Target: alkyl hydroperoxide reductase subunit C/thiol-specific antioxidant domain-containing protein from Bacteroidia: MRTLFLILFLLITFAGSAQKPAETIPEFTFYKLDNTPFTNKNLPAGKQLFFVFFDVSCDHCHHTIKALSTHINEFEGISIYLITMDKKELLNRFFNEYGKNLVTKRNVLILQDLKNLFIKQFGPRKYPSVFLYSSSKKLIRYSDEDEHLEKFLKIVNGTDN

Starting nanobody binder, numbered sequentially along its chain: QVQLVESGGGLVQAGGSLRLSCAASGSIYKLFFIGWYRQAPGKQRDFLAVIDINGDTKYADSVKGRFTISRDNAKNTAYLQMNSLKVEDTAVYYCAAGGFTPDDADYWGQGTQVTVSS

Modelled complex:
Amino acid sequence: MRTLFLILFLLITFAGSAQKPAETIPEFTFYKLDNTPFTNKNLPAGKQLFFVFFDVSCDHCHHTIKALSTHINEFEGISIYLITMDKKELLNRFFNEYGKNLVTKRNVLILQDLKNLFIKQFGPRKYPSVFLYSSSKKLIRYSDEDEHLEKFLKIVNGTDN
Amino acid sequence: QVQLVESGGGLVQAGGSLRLSCAASGSIYKLFFIGWYRQAPGKQRDFLAVIDINGDTKYADSVKGRFTISRDNAKNTAYLQMNSLKVEDTAVYYCAAGGFTPDDADYWGQGTQVTVSS
Repeated sequence: MRTLFLILFLLITFAGSAQKPAETIPEFTFYKLDNTPFTNKNLPAGKQLFFVFFDVSCDHCHHTIKALSTHINEFEGISIYLITMDKKELLNRFFNEYGKNLVTKRNVLILQDLKNLFIKQFGPRKYPSVFLYSSSKKLIRYSDEDEHLEKFLKIVNGTDN
Repeated sequence: QVQLVESGGGLVQAGGSLRLSCAASGSIYKLFFIGWYRQAPGKQRDFLAVIDINGDTKYADSVKGRFTISRDNAKNTAYLQMNSLKVEDTAVYYCAAGGFTPDDADYWGQGTQVTVSS
């Protein structure tokens, strides 16, 4: 694997290896829609932490946000962070269309990645990417495929497979 | 879906300059990495330069100091400024982008010919 990685690095430019989802929550600074920072110190204690990385023009992201909105009351026990690199002016239309039930929930926060660091910090592989972290900030489950929130709901509600 | 179209190639004398453009059909600012490659006849495709969304760049040693990559998200365009061109720079030049790593480029342009005459 290292030899293949070195060969790949000589043929391809940056990074050269597939990103791996962060096993612990990395140090981050994201921004609330009022431009105030939100950092690791702002994360609540004692709760599971659910990060959703999305893009407003991504069809799979539309489906994931709509599914989360439909089932949001089943996620009340955790903190949910919806992370995007998109500009604020696109977000109102997006959430009015796909996430009507999300923007008023106290356990849901929309955060902008204004410094474009989420990809390098958390290691998502594509849009959308969903990360569930434990209350000790260790990764429980990552998904970047079609969104099967049912597996996350089972974990969040304490129901095993 | 993103389509990438290169332009600005042509014939140039050694020591001259060309500016290549890569127009994207979607918003280019959503492509985390954008890169330029070239392929001379009978040779493998070579990396030239890459730029991330934050403007951080990396260059192949063979072009460092002569080529400059940039991106303009407002115009949905990326650029390769090529100065001090040499005959060995003769190749088809490709823009590539997509994915969350440079080695996972999902989109490639059709290429534009650059010919450097002595």

Binding was never measured; all structures and outcomes here are computed predictions.

## Mutant 1: F100→V

For the F100→V mutant, predicted affinity falls sharply relative to the starting design. The binder's F100, in CDR3, lies against target F53, I119 and the P124–Y127 loop, while its backbone hydrogen-bonds to target Q19. With valine, no reliable binding pose emerges. In this setting, the smaller side chain may leave too much of that surface uncovered.

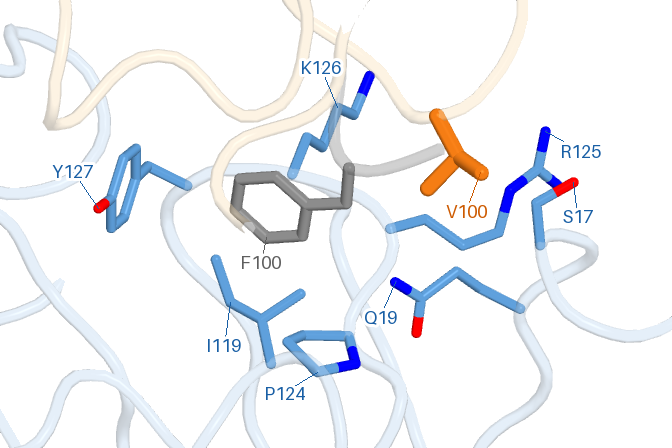
F100→V, with the old side chain in gray, the new one in orange, and target residues including Q19, I119 and P124–Y127 in blue. Each close-up shows one of several predicted models, with close polar atoms joined by dashes; a bond that most other predictions lack is treated as absent in the text.

## Mutant 2: F100→Y

The F100→Y mutant's predicted grip on the target is looser than that of the starting design. Tyrosine keeps the ring, yet the complex cannot be modelled with confidence. Its added hydroxyl may be hard to accommodate near target F53 and I119, since burying a polar group without a partner is costly.

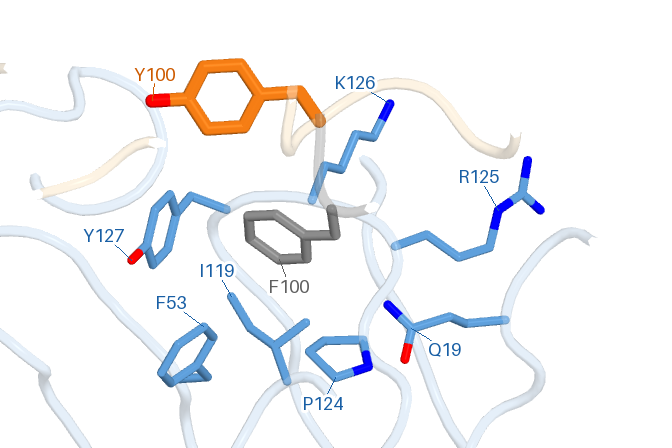
F100→Y laid onto the earlier design's pose, with target Q19, F53, I119 and P124–Y127.

## Mutant 3: D52→P

Judged against the starting design, D52→P confers greatly diminished predicted binding. The binder's D52, in CDR2, forms a salt bridge with K120 on a target helix, and the mutant has no dependable pose. Proline removes the negative charge and restricts the backbone, and either effect could contribute.

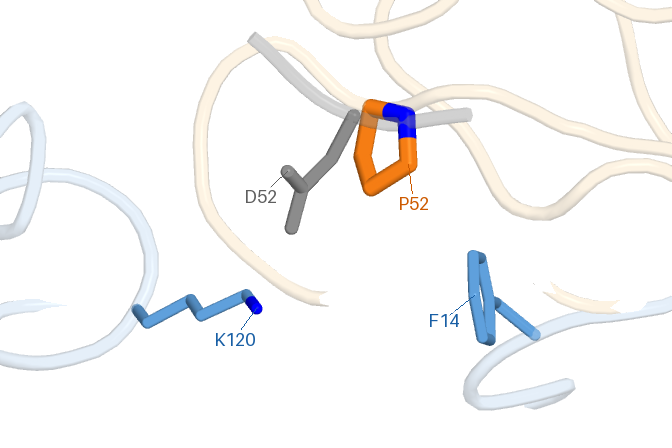
D52→P laid onto the earlier design's pose, with target F14 and K120.

## Mutant 4: F32→R

In predicted binding, the F32→R mutant is severely impaired. The binder's F32, in CDR1, rests on target I119 and K120; with arginine, placement on the target becomes uncertain. A positive charge is probably a poor match for a hydrophobic isoleucine and a like-charged lysine.

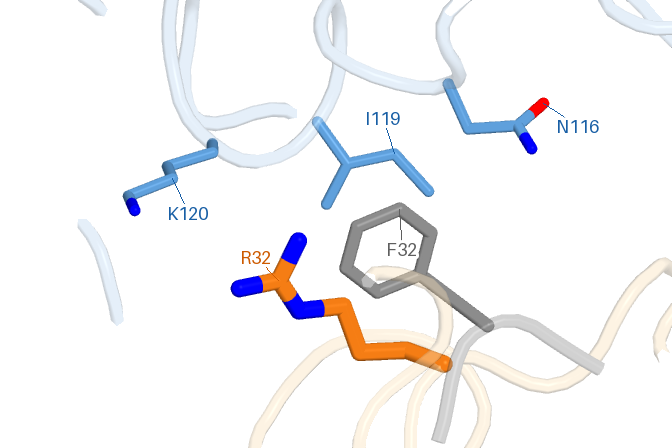
F32→R beside target N116, I119 and K120.

## Mutant 5: F32→Y

F32→Y renders the binder more potent in predicted binding, and this mutant becomes the current lead. Y32 keeps the ring contact with target I119 but gives up the one with K120. The binder shifts, bringing its Y29 against target Y127. The gain may come from this repositioning, as the contacts of Y32 alone do not explain it.

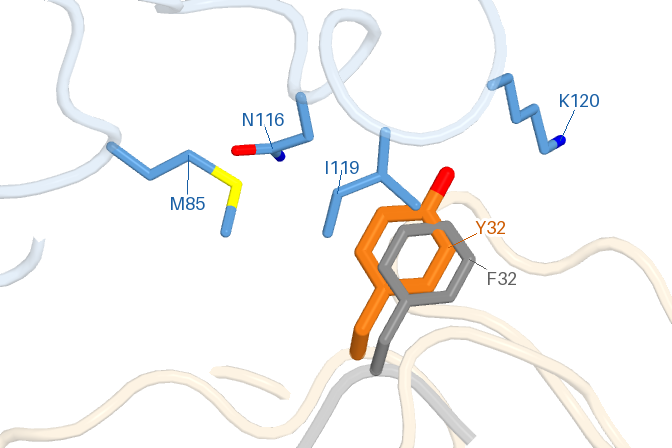
F32→Y beside target M85, N116, I119 and K120.

## Mutant 6: D56→Q

With D56→Q, the binder is expected to bind less tightly than the current lead. There, D56 in CDR2 joins D52 in forming salt bridges to target K120. Neutral glutamine only grazes that lysine, and the pose changes. The lost charge pairing is the likely cause.

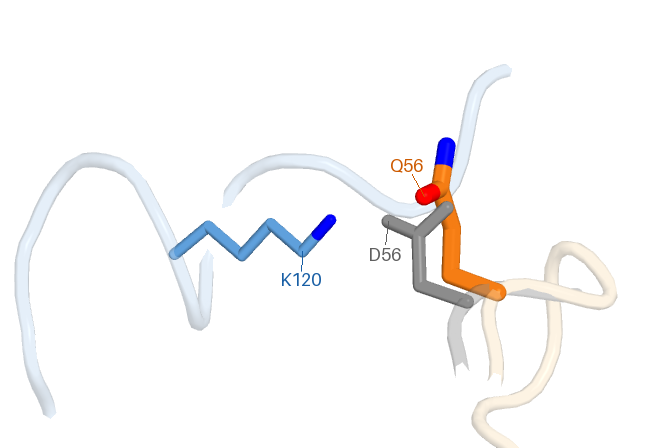
D56→Q beside target K120.

## Mutant 7: N54→L

For the N54→L mutant, modelled affinity falls relative to the current lead. The binder's N54, in CDR2, hydrogen-bonds to target N116 and the K115 backbone in the starting design, but only brushes K115, N116 and L117 in the lead. Leucine settles against N116, L117 and K120 in an altered pose. More contact brings no benefit here, perhaps because a nonpolar side chain covers polar groups it cannot satisfy.

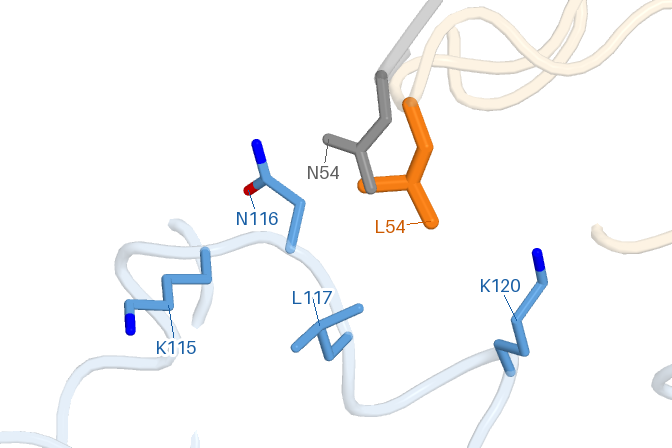
N54→L beside target K115, N116, L117 and K120.

## Mutant 8: I28→T/Y29→H/F100→Y/P102→E

The I28→T/Y29→H/F100→Y/P102→E mutant's computed grip is much looser than the current lead's. In the lead's CDR1, I28 skims target S57 and Y29 lies against target D55 and Y127. In CDR3, F100 occupies its usual site and P102 makes no lasting contact. The mutant yields no trustworthy pose. Y100 is a suspect, being unfavorable alone in mutant 2, but the four effects cannot be separated.

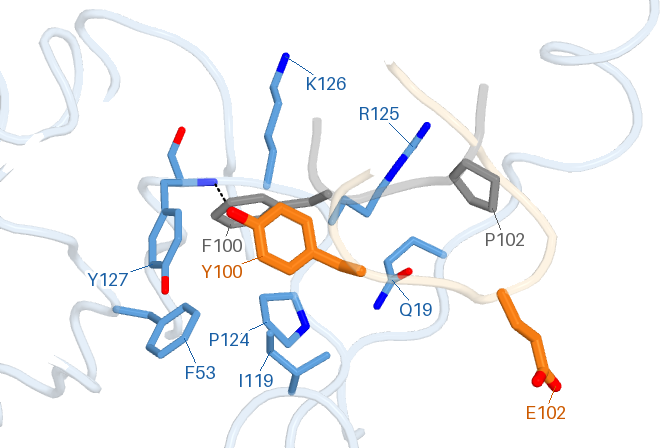
F100→Y and P102→E, with target Q19, F53, I119 and P124–Y127.

## Mutant 9: Y29→T

Judged against the current lead, Y29→T confers essentially no change in predicted binding, and the lead is kept. The binder moves, exchanging the packing of Y29 on target D55 and Y127 for a hydrogen bond from T29 to target D86. The trade appears about even, suggesting that position 29 does not need a ring.

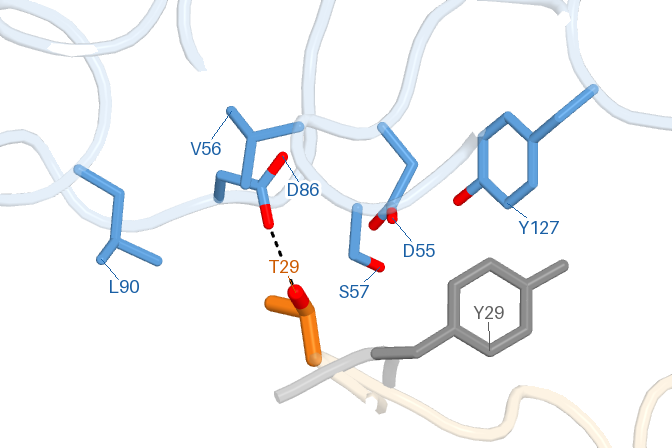
Y29→T near target D55, S57, D86 and Y127.

## Mutant 10: Y29→H/Y32→I/D52→L/F100→Y

In modelled binding, the Y29→H/Y32→I/D52→L/F100→Y mutant is badly impaired, and its position on the target is unresolved. The substitutions alter the binder residues facing target D55 and Y127 (Y29), I119 (Y32), K120 (D52) and the P124–Y127 loop (F100). Removing the acid at 52 and adding a hydroxyl at 100 both echo earlier losses, though no single substitution can be blamed.

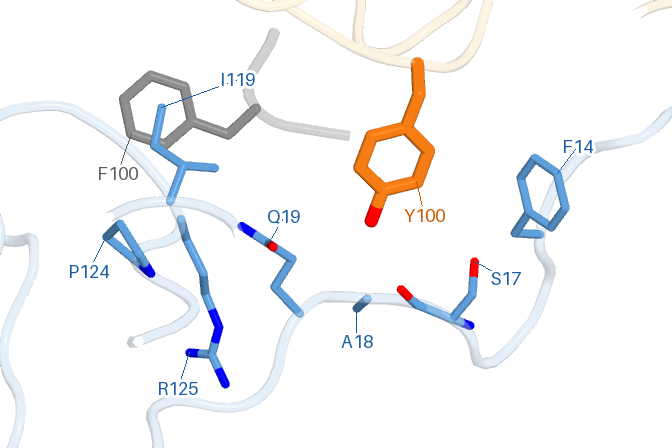
F100→Y from this mutant laid onto the earlier design's pose, with target residues including Q19, I119, P124 and R125.

## Mutant 11: T101→S

T101→S renders the binder neither appreciably more nor less potent in predicted binding, so the current lead stands. T101, in CDR3, sits against target Q19, whereas serine, one methyl group smaller, hardly reaches it in the shifted pose. That packing seems to contribute little.

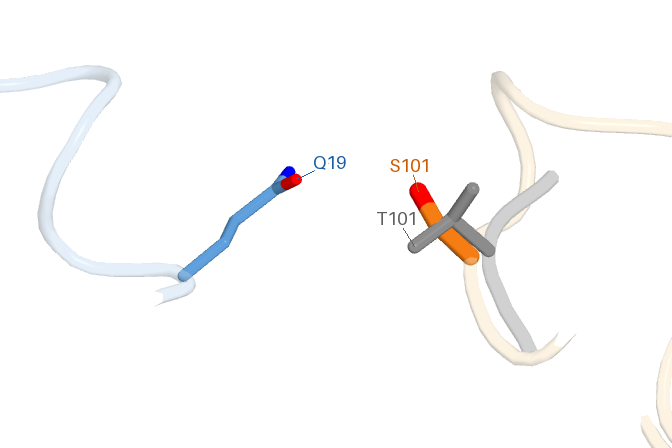
T101→S beside target Q19.

## Mutant 12: G99→L

With G99→L, the binder is expected to bind more tightly, and the substitution joins Y32 in the current lead. G99, in CDR3, has no persistent target contact, and leucine makes only a glancing one with target I119. As the pose adjusts, the binder's Y29 gains contact with target C58 and Y32 with target N116, while F100 leaves target F53. The benefit is probably indirect: replacing a flexible glycine may stiffen or reshape CDR3.

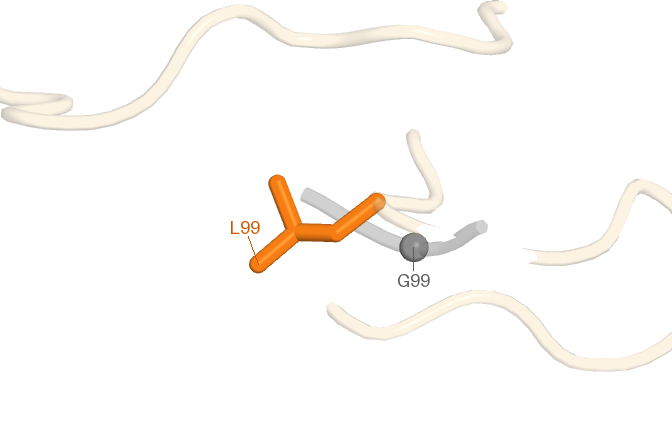
G99→L, with no target residue close enough to be drawn.

## Mutant 13: Y29→T/F100→V/T101→S/P102→Q

For the Y29→T/F100→V/T101→S/P102→Q mutant, predicted affinity rises, and all four substitutions pass into the current lead. The binder adopts a new pose. V100 keeps the backbone hydrogen bond to target Q19, covers I119 and P124–Y127, and restores contact with F53. S101 lies against target R125 instead of Q19, and Q102 adds a backbone hydrogen bond to Q19, where proline had no stable contact.

In CDR1, T29 gives up the tyrosine's contacts with target D55, C58 and Y127. The binder's K30 exchanges a hydrogen bond to the target M85 backbone for salt bridges with target D55 and D86, and its F33 meets target I119.

No one substitution can take the credit. Valine at 100 is strongly unfavorable in mutant 1, so its fit evidently depends on the surrounding residues, possibly through a differently shaped CDR3.

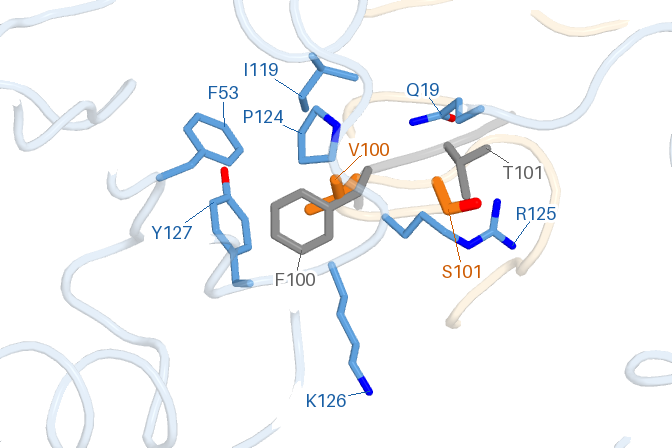
F100→V and T101→S, with the old binder laid onto the new pose, near target Q19, F53, I119 and P124–Y127.

## Mutant 14: N54→H/V100→Y/S101→T/A105→L

The N54→H/V100→Y/S101→T/A105→L mutant's predicted grip is far looser than the current lead's. In the lead, N54 hydrogen-bonds to target N116 and to the backbone of K115 and N116. V100 and S101 lie along the target loop around R125, and A105 in CDR3 has no consistent contact. No credible pose is found for the mutant. Histidine may disturb the hydrogen bonds and tyrosine may crowd the valine's site, but neither effect is isolated.

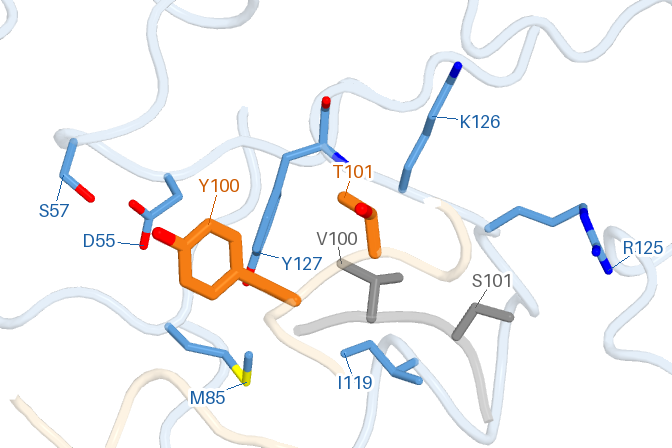
V100→Y and S101→T laid onto the earlier design's pose, with target residues including D55, M85, I119 and R125–Y127.

## Mutant 15: D52→N

Judged against the current lead, D52→N confers markedly diminished computed binding. The salt bridge to target K120 disappears, N52 finds no lasting replacement, and the binder's N54 loses a hydrogen bond to target N116. Asparagine is nearly the same size and shape as aspartate, so this points to the charge itself as what position 52 needs.

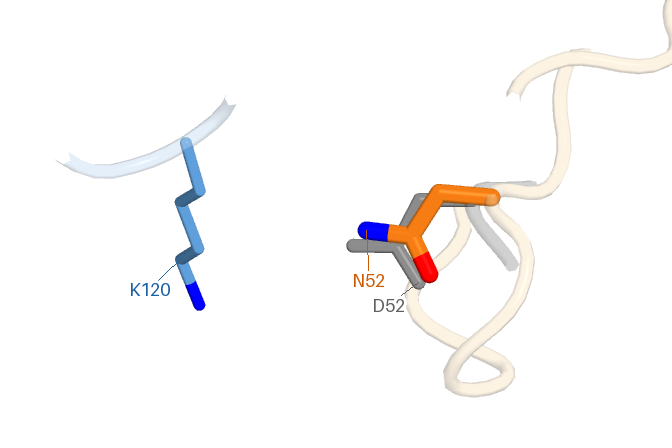
D52→N beside target K120.

## Mutant 16: Y32→F

In predicted binding, the Y32→F mutant is impaired, and the current lead is retained. Y32 now rests on target M85, N116 and I119 and hydrogen-bonds to the N116 backbone. In a shifted pose, phenylalanine keeps that packing and adds K120, but loses the hydrogen bond. The hydroxyl therefore seems worth more than the extra contact, in agreement with mutant 5.

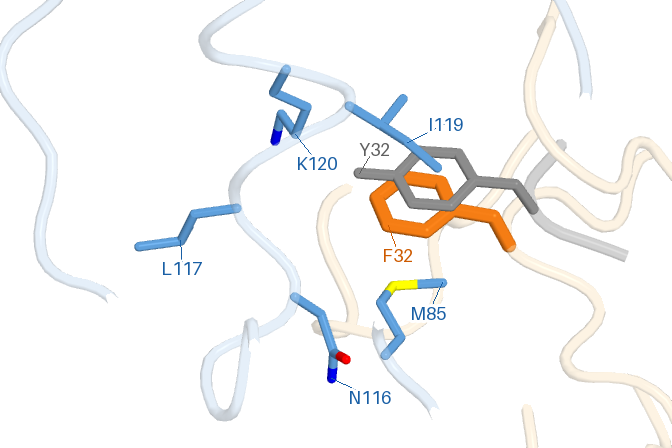
Y32→F beside target M85, N116, L117, I119 and K120.

## Overall result

The best design is mutant 13, which carries Y29→T/F32→Y/G99→L/F100→V/T101→S/P102→Q relative to the start. It has a confidently modelled interface and is predicted to bind far better than the starting design.

Final sequence: QVQLVESGGGLVQAGGSLRLSCAASGSITKLYFIGWYRQAPGKQRDFLAVIDINGDTKYADSVKGRFTISRDNAKNTAYLQMNSLKVEDTAVYYCAAGLVSQDDADYWGQGTQVTVSS

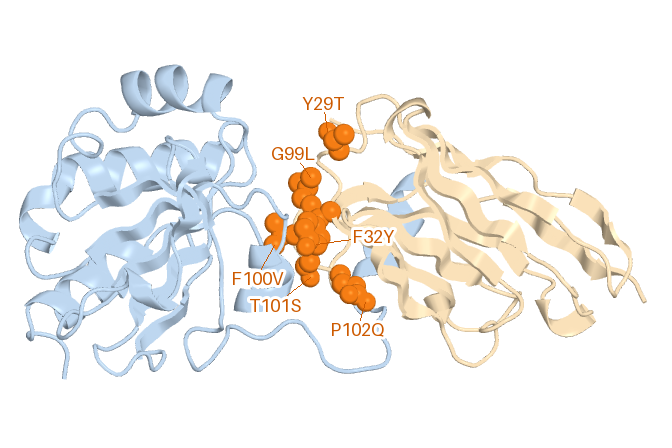
The whole final complex, with the target in pale blue, the binder in pale orange and the side chains that differ from the start as orange spheres.

## What the target wants from a binder

The predictions favor acidic residues at binder positions 52 and 56, both paired with target K120, with the strongest dependence at 52. At 32 they favor tyrosine, which can both pack on target I119 and hydrogen-bond to the N116 backbone. At 54, asparagine suits the polar groups of target K115 and N116. The binder's K30 pairs with target D55 and D86, although it is never substituted and its importance is untested.

In CDR3, the predictions favor leucine over glycine at 99 and a nonpolar side chain at 100, against target F53, I119 and P124–Y127. Phenylalanine serves in the starting loop, while valine is favored only alongside the other substitutions of the final design. Backbone hydrogen bonds from 100 and 102 hold target Q19. Positions 29 and 101 are more forgiving, accepting tyrosine or threonine and threonine or serine, respectively.

The predictions disfavor removing either acid facing K120, placing arginine at 32 or leucine at 54, and using tyrosine at 100, which appears only in mutants expected to bind more weakly.